User: The target is an HTH arsR-type domain-containing protein: MTSTDPFAAIADPHRRHLLEELRRAPRTVGELAEGLPISRPAVSQHLKALLDCNLVVVNVAGTRRIYSVNNSGFDRLNLWLDQFWS

The starting minibinder is: MKLYFLAKEVLSEEEAKKEIKEFLKKGYEIRKSKSANMATLSKKGSSKPKVVLLNLGDTLMIFRKDGPKYFNMSQEKFEEIIKELQ

Predicted complex (target, then binder):
Amino acid sequence: MTSTDPFAAIADPHRRHLLEELRRAPRTVGELAEGLPISRPAVSQHLKALLDCNLVVVNVAGTRRIYSVNNSGFDRLNLWLDQFWS
Amino acid sequence: MKLYFLAKEVLSEEEAKKEIKEFLKKGYEIRKSKSANMATLSKKGSSKPKVVLLNLGDTLMIFRKDGPKYFNMSQEKFEEIIKELQ
Repeated sequence: MTSTDPFAAIADPHRRHLLEELRRAPRTVGELAEGLPISRPAVSQHLKALLDCNLVVVNVAGTRRIYSVNNSGFDRLNLWLDQFWS
Repeated sequence: MKLYFLAKEVLSEEEAKKEIKEFLKKGYEIRKSKSANMATLSKKGSSKPKVVLLNLGDTLMIFRKDGPKYFNMSQEKFEEIIKELQ
């Protein structure tokens, strides 16, 4: 999978907002869309980008898709940055 | 938790140039990267950079030990600023 750069994913302010909300609690797309001036399909597209980068995970509970932050996904970003500083 | 990646504020292009200039005043040097969308700032005599500049999605990310800052910045303008300030 060559498609998704997690640095490109966090460059977008809407995606950073979604990550901040998901850090506070797991949430559905509908709950996340309530906090942004963009459509529910646009929120879903942002979440897909974050999912493809492993920055979030989704848990399917019946008909609900519940997103949360993937803490270990950020380890790769931190390790990449670690090569540049002490 | 990798919370420092979640900063939401997006600052202006002029604030980005000012931020880089402040590092230069402190004795940092701009070092080119293989990628045109990346540069680093390191103090003279140091083998390791202390600051990473990464431009993606019309956003400049300046990664520092106390957390990233995000700035509006086109790729063209980023390259111009790096050339000018080098």

All structures and binding outcomes here are computed, not measured. What does Y70→F do in the first round?

Advisor: It is predicted to improve binding and becomes the current lead. Either ring on this binder strand rests against target R16, so the hydroxyl seems dispensable. Binder L6 also gains contact with target I10 and R16, which may explain the benefit.

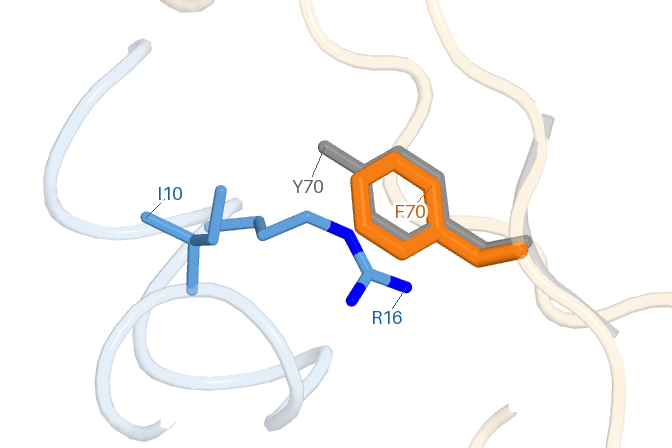
Y70→F near target I10 and R16, with the old side chain gray, the new one orange and target residues blue. In every panel, a dashed line is a polar contact in that particular model; only those that persist from model to model count as bonds in the text.

User: What about L6→V/L54→Y?

Advisor: The predicted effect is strongly negative, so the lead stands. Binder L6 lay against target I10 and R16, and binder L54 against target F7. The variant cannot be placed reliably, and either replacement could be responsible.

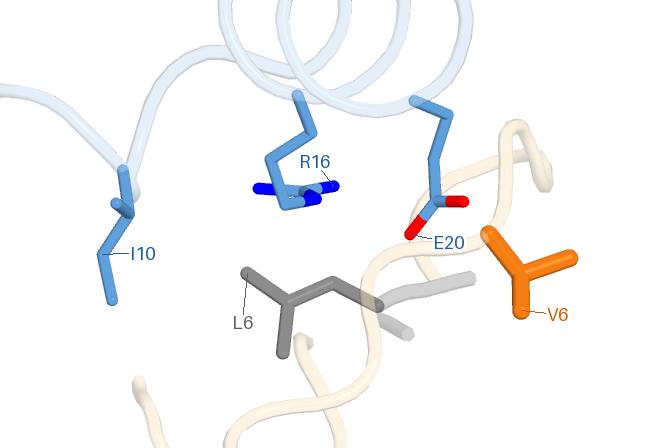
L6→V overlaid on the earlier pose, with target I10, R16 and E20.

User: And L6→K?

Advisor: It comes out behind in the prediction and is dropped. The loop leucine covered target I10 and R16, with a backbone hydrogen bond to E20, whereas lysine only grazes R16 and E20. Neighboring binder residues gain contacts, but apparently cannot make up for leucine's nonpolar packing.

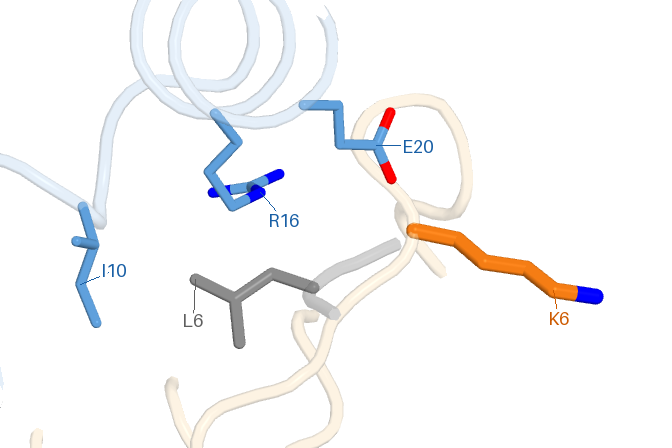
L6→K beside target I10, R16 and E20.

User: How does L3→Y/E9→L/V52→D/L56→V fare?

Advisor: By the model, it is far less likely to bind, and it is discarded with no dependable pose. Binder L3 and L56 had nonpolar contacts, while E9 hardly reached the target. Binder V52 sat against target W80, F84 and W85, where burying a charge is probably costly, though this round cannot isolate that.

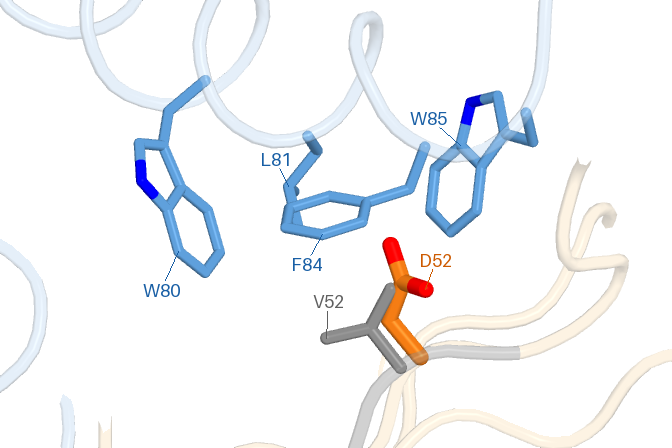
V52→D overlaid on the earlier pose, with target W80, L81, F84 and W85.

User: What happens with L56→A?

Advisor: This design is predicted to bind more tightly and takes the lead. Leucine touched target M1, F7 and A8, while alanine keeps only A8. Elsewhere, binder F5 gains packing while binder L3 and L6 lose some. These contacts do not clearly explain the improvement.

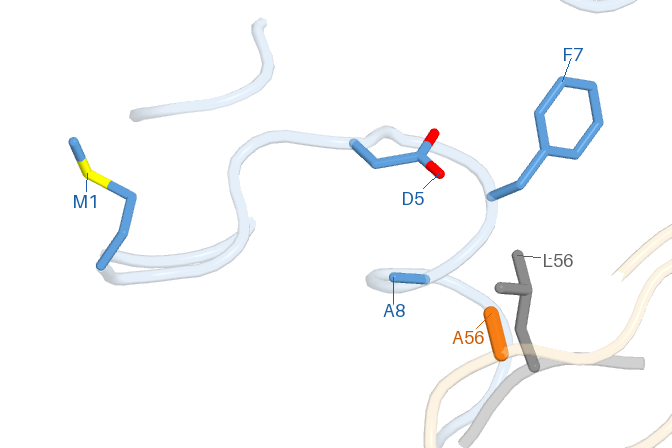
L56→A near target M1, D5, F7 and A8.

User: And V52→S?

Advisor: It is predicted to impair binding severely, so valine stays. In the current lead it nestles against target F84 and W85, but serine yields no trustworthy complex. This single replacement suggests that those aromatic rings need a nonpolar partner.

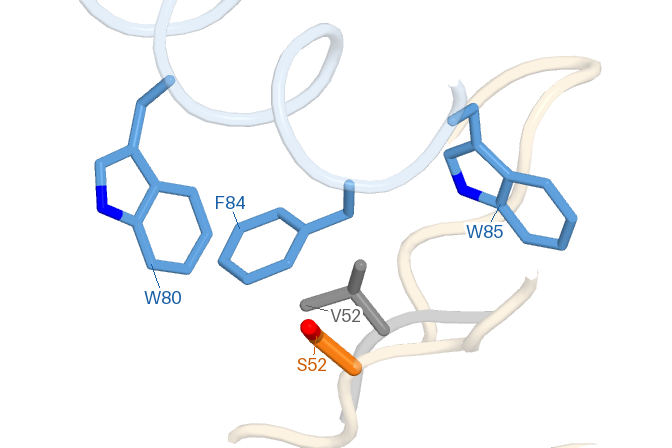
V52→S with target W80, F84 and W85.

User: What does L6→Y/L54→M/T59→M do?

Advisor: It falls far behind in the prediction and is set aside. Binder L6 made a backbone hydrogen bond to target E20, while binder L54 and T59 met target F7 and A11. Longer side chains may fit poorly here, but without a reliable pose the cause is unresolved.

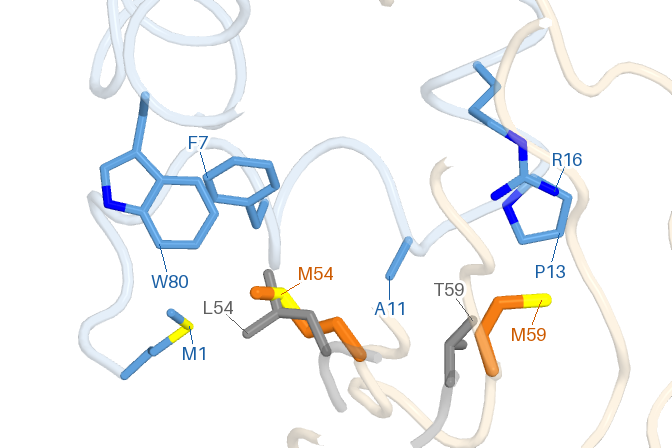
L54→M/T59→M amid target M1, F7, A11, P13, R16 and W80.

User: How about F5→H/K8→E/P49→A?

Advisor: The predicted effect is positive, and all three carry forward. Binder H5 trades phenylalanine's packing against target L19 and F74 for a hydrogen bond to E20. Binder E8 hydrogen-bonds to target H17 and, through backbone, R16, where lysine made only glancing contact. Binder A49 forms a backbone-to-backbone hydrogen bond with target F84, perhaps because alanine has the amide hydrogen that proline lacks. Their separate contributions are unknown.

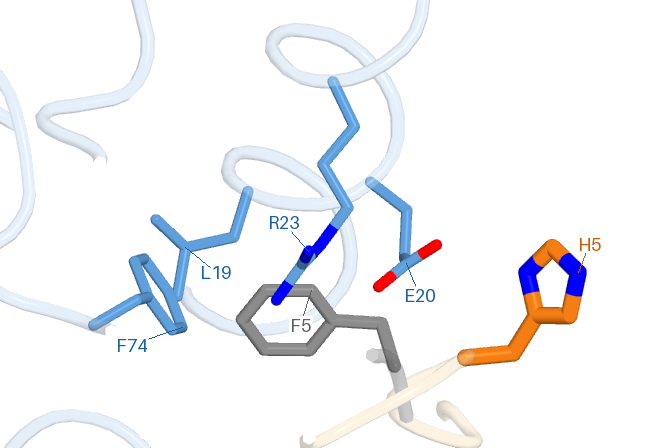
F5→H near target L19, E20, R23 and F74.

User: What follows from M38→L/F70→W?

Advisor: Binding is predicted to be much weaker, and neither is kept. Binder M38 leaned on target W80 and F84, and binder F70 on target I10 and R16. A branched chain or a larger ring could upset these fits, but there is no credible structure to check.

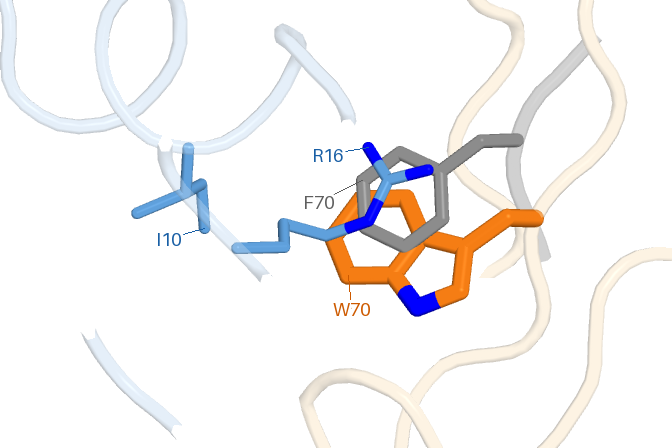
F70→W beside target I10 and R16.

User: And L6→V/A49→W/F70→W?

Advisor: The model rates it far less likely to bind, leaving the lead unchanged. Binder L6 and F70 shared target I10 and R16, while binder A49 adjoined target F84. The variant's placement is uncertain. L6→V and F70→W have each appeared in another large setback, but neither has been tried alone.

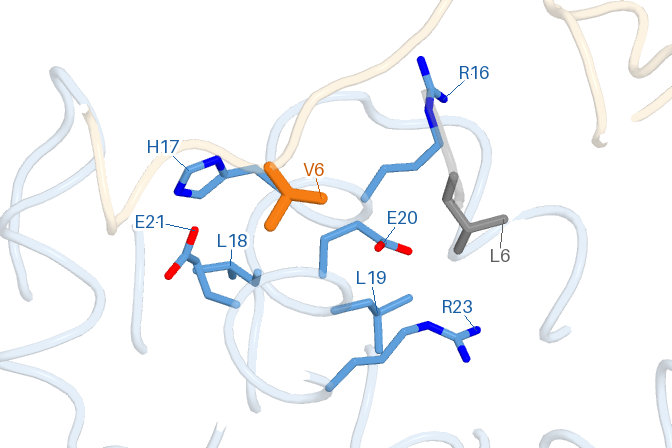
L6→V overlaid on the earlier pose, with target residues including R16, L19 and E20.

User: What about E8→R/V10→N?

Advisor: The pair comes out ahead in the prediction and becomes the current lead. Binder R8 keeps the hydrogen bond to target H17 and adds a salt bridge to E21, despite the target's positive R24 nearby. Binder N10 exchanges valine's contact with target P13 for a hydrogen bond to R16. Both plausibly suit this polar stretch of helix.

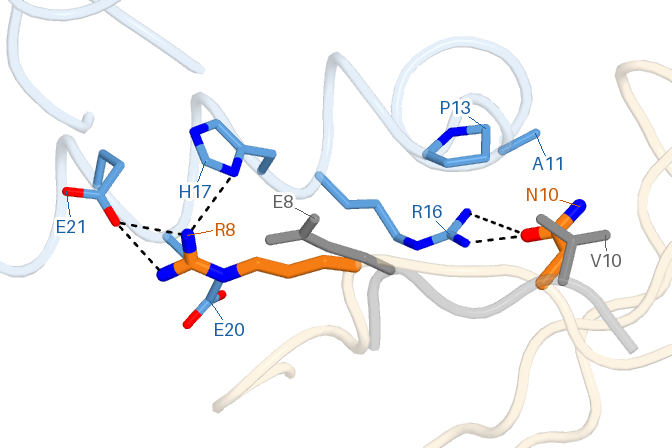
E8→R/V10→N with target residues including P13, R16, H17 and E21.

User: What does R8→F do?

Advisor: It is predicted to bind more weakly, so arginine remains. Phenylalanine lies against target H17 and E20 but loses the H17 hydrogen bond and the E21 salt bridge. Packing alone seems a poor substitute for polar bonding here.

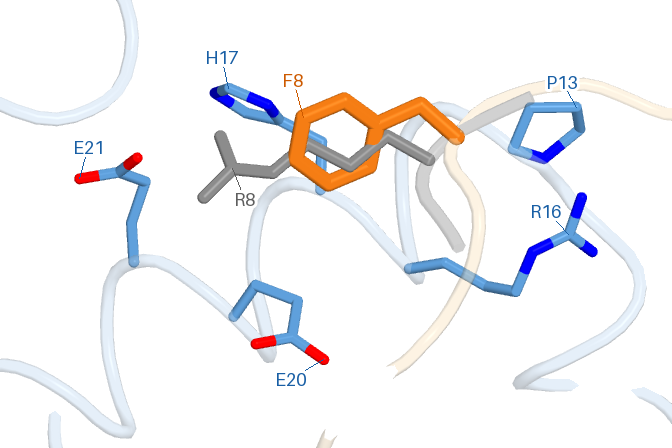
R8→F near target P13, R16, H17, E20 and E21.

User: And R64→S?

Advisor: Predicted binding is essentially unchanged, and the lead stays as it is. Neither side chain in this binder loop makes lasting contact with the target, which fits the neutral result.

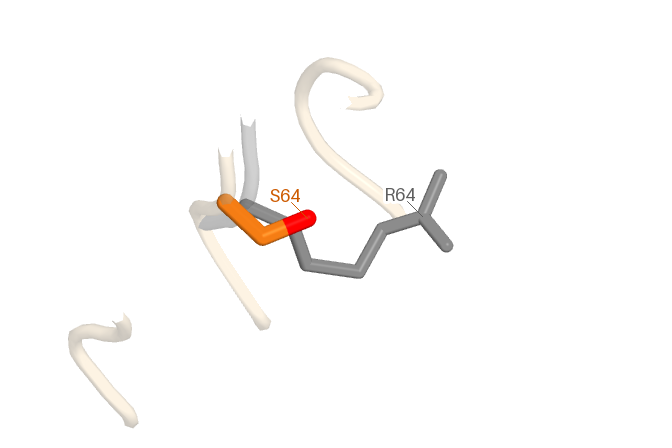
R64→S, with no target residue close enough to draw.

User: How does Y4→K/S35→K/R64→S/P68→S fare?

Advisor: It is more likely to bind, by the model, and all four are adopted. None of the old residues held a steady contact. Now binder K4 brushes target E20 and R23, binder K35 and S64 skim target W80 and W85, and binder S68 stays clear. The benefit may be indirect, since binder M1 gains packing against target L81, and binder K65 against target W85.

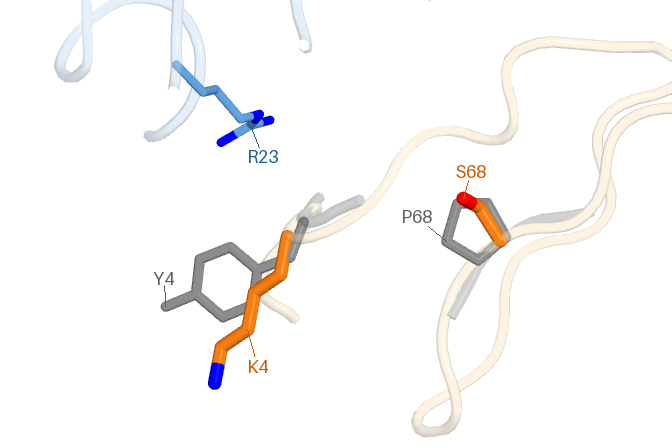
Y4→K/P68→S with target R23.

User: What about K2→Y/L3→Q/T40→H/K65→Y?

Advisor: The predicted effect is negative, and the set is dropped. Binder L3 lay against target F74, L77 and L81, with backbone hydrogen bonds to R23 and N78, and glutamine loses all of this. Binder Y2 has no stable contact, H40 still meets target F84, and binder Y65 loosens the contact with target W85. Losing the leucine is a plausible cause, though not an isolated one.

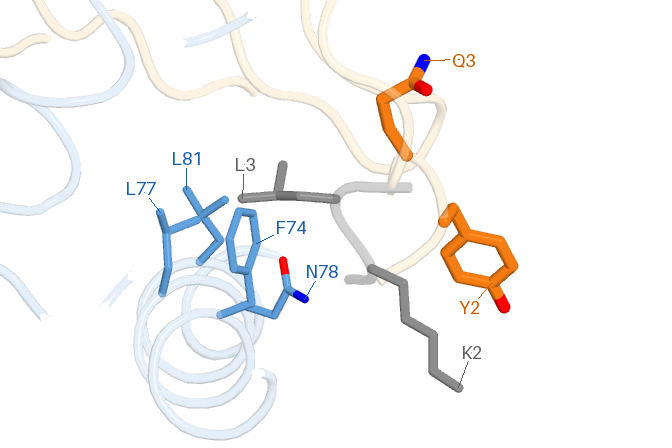
K2→Y/L3→Q near target F74, L77, N78 and L81.

User: And A56→M?

Advisor: It comes out about level in the prediction, so alanine is retained. Methionine reaches target D5 and F7 as well as A8, while binder K65 loses target W85. The site evidently tolerates a long side chain, so size alone does not explain alanine's earlier advantage over leucine.

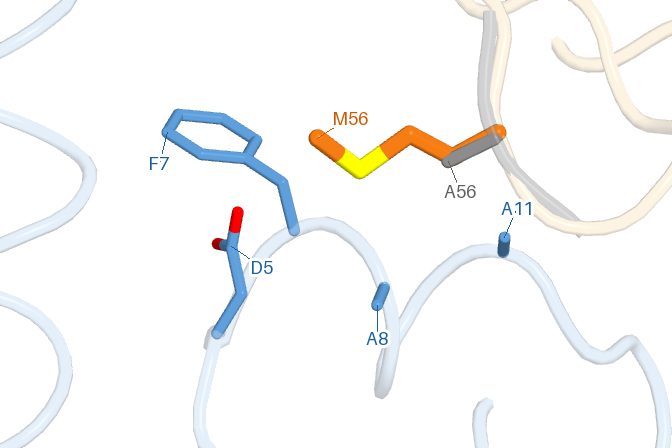
A56→M beside target D5, F7, A8 and A11.

User: What does K35→W/K48→Y/M61→W do?

Advisor: It is predicted to impair binding greatly and is not kept. Binder K35 grazed target W80, binder K48 lay along target W85 and S86, and binder M61 fitted against target F7, I10 and A11. Tryptophan may be too bulky at 61, but three replacements and no reliable pose leave that uncertain.

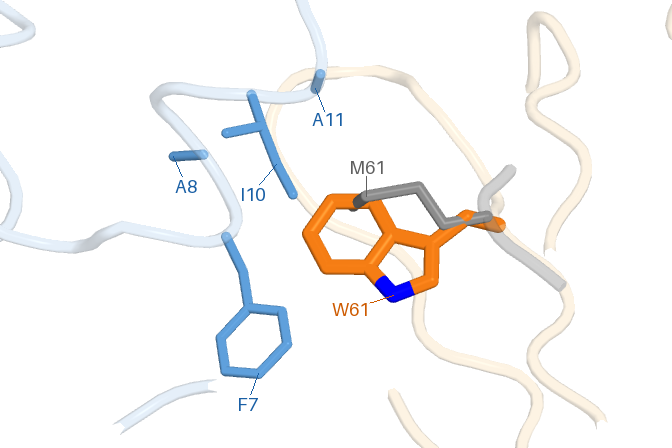
M61→W with target F7, A8, I10 and A11.

User: Which design is best overall?

Advisor: The lead that emerges from Y4→K/S35→K/R64→S/P68→S is predicted to bind far more tightly than the start, with a confidently modelled interface. It also carries F5→H/K8→R/V10→N/P49→A/L56→A/Y70→F.

Its sequence is: MKLKHLARENLSEEEAKKEIKEFLKKGYEIRKSKKANMATLSKKGSSKAKVVLLNAGDTLMIFSKDGSKFFNMSQEKFEEIIKELQ

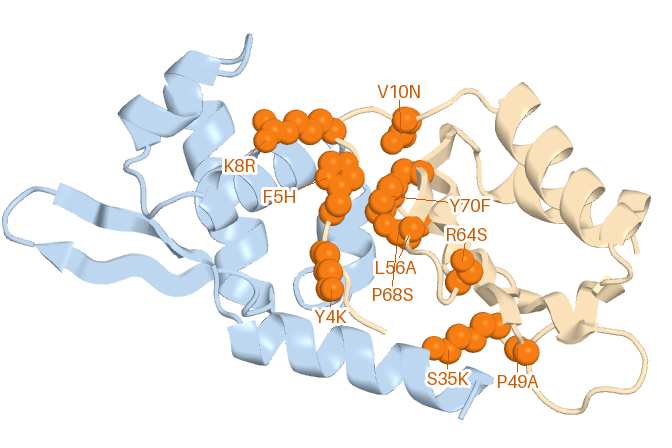
The final complex, with the target pale blue, the binder pale orange and side chains that differ from the start as orange spheres.

User: What does this target want from a binder?

Advisor: The predictions favor nonpolar cover for two patches. Binder L3, M38, A49 and V52 cover the target helix running from F74 to W85, with the clearest evidence for valine at 52. Binder L54, A56, M61, F63 and F70 cover target F7, A8, I10 and A11.

Along the target's polar R16, H17, E20 and E21, they favor a binder loop with leucine at 6 and hydrogen-bonding side chains, such as arginine at 8 and asparagine at 10.

They argue against serine at binder position 52, lysine at 6 and phenylalanine at 8. Glutamine at 3, replacements at 54 and tryptophan at 49, 61 or 70 also look risky, although that evidence comes only from combined replacements.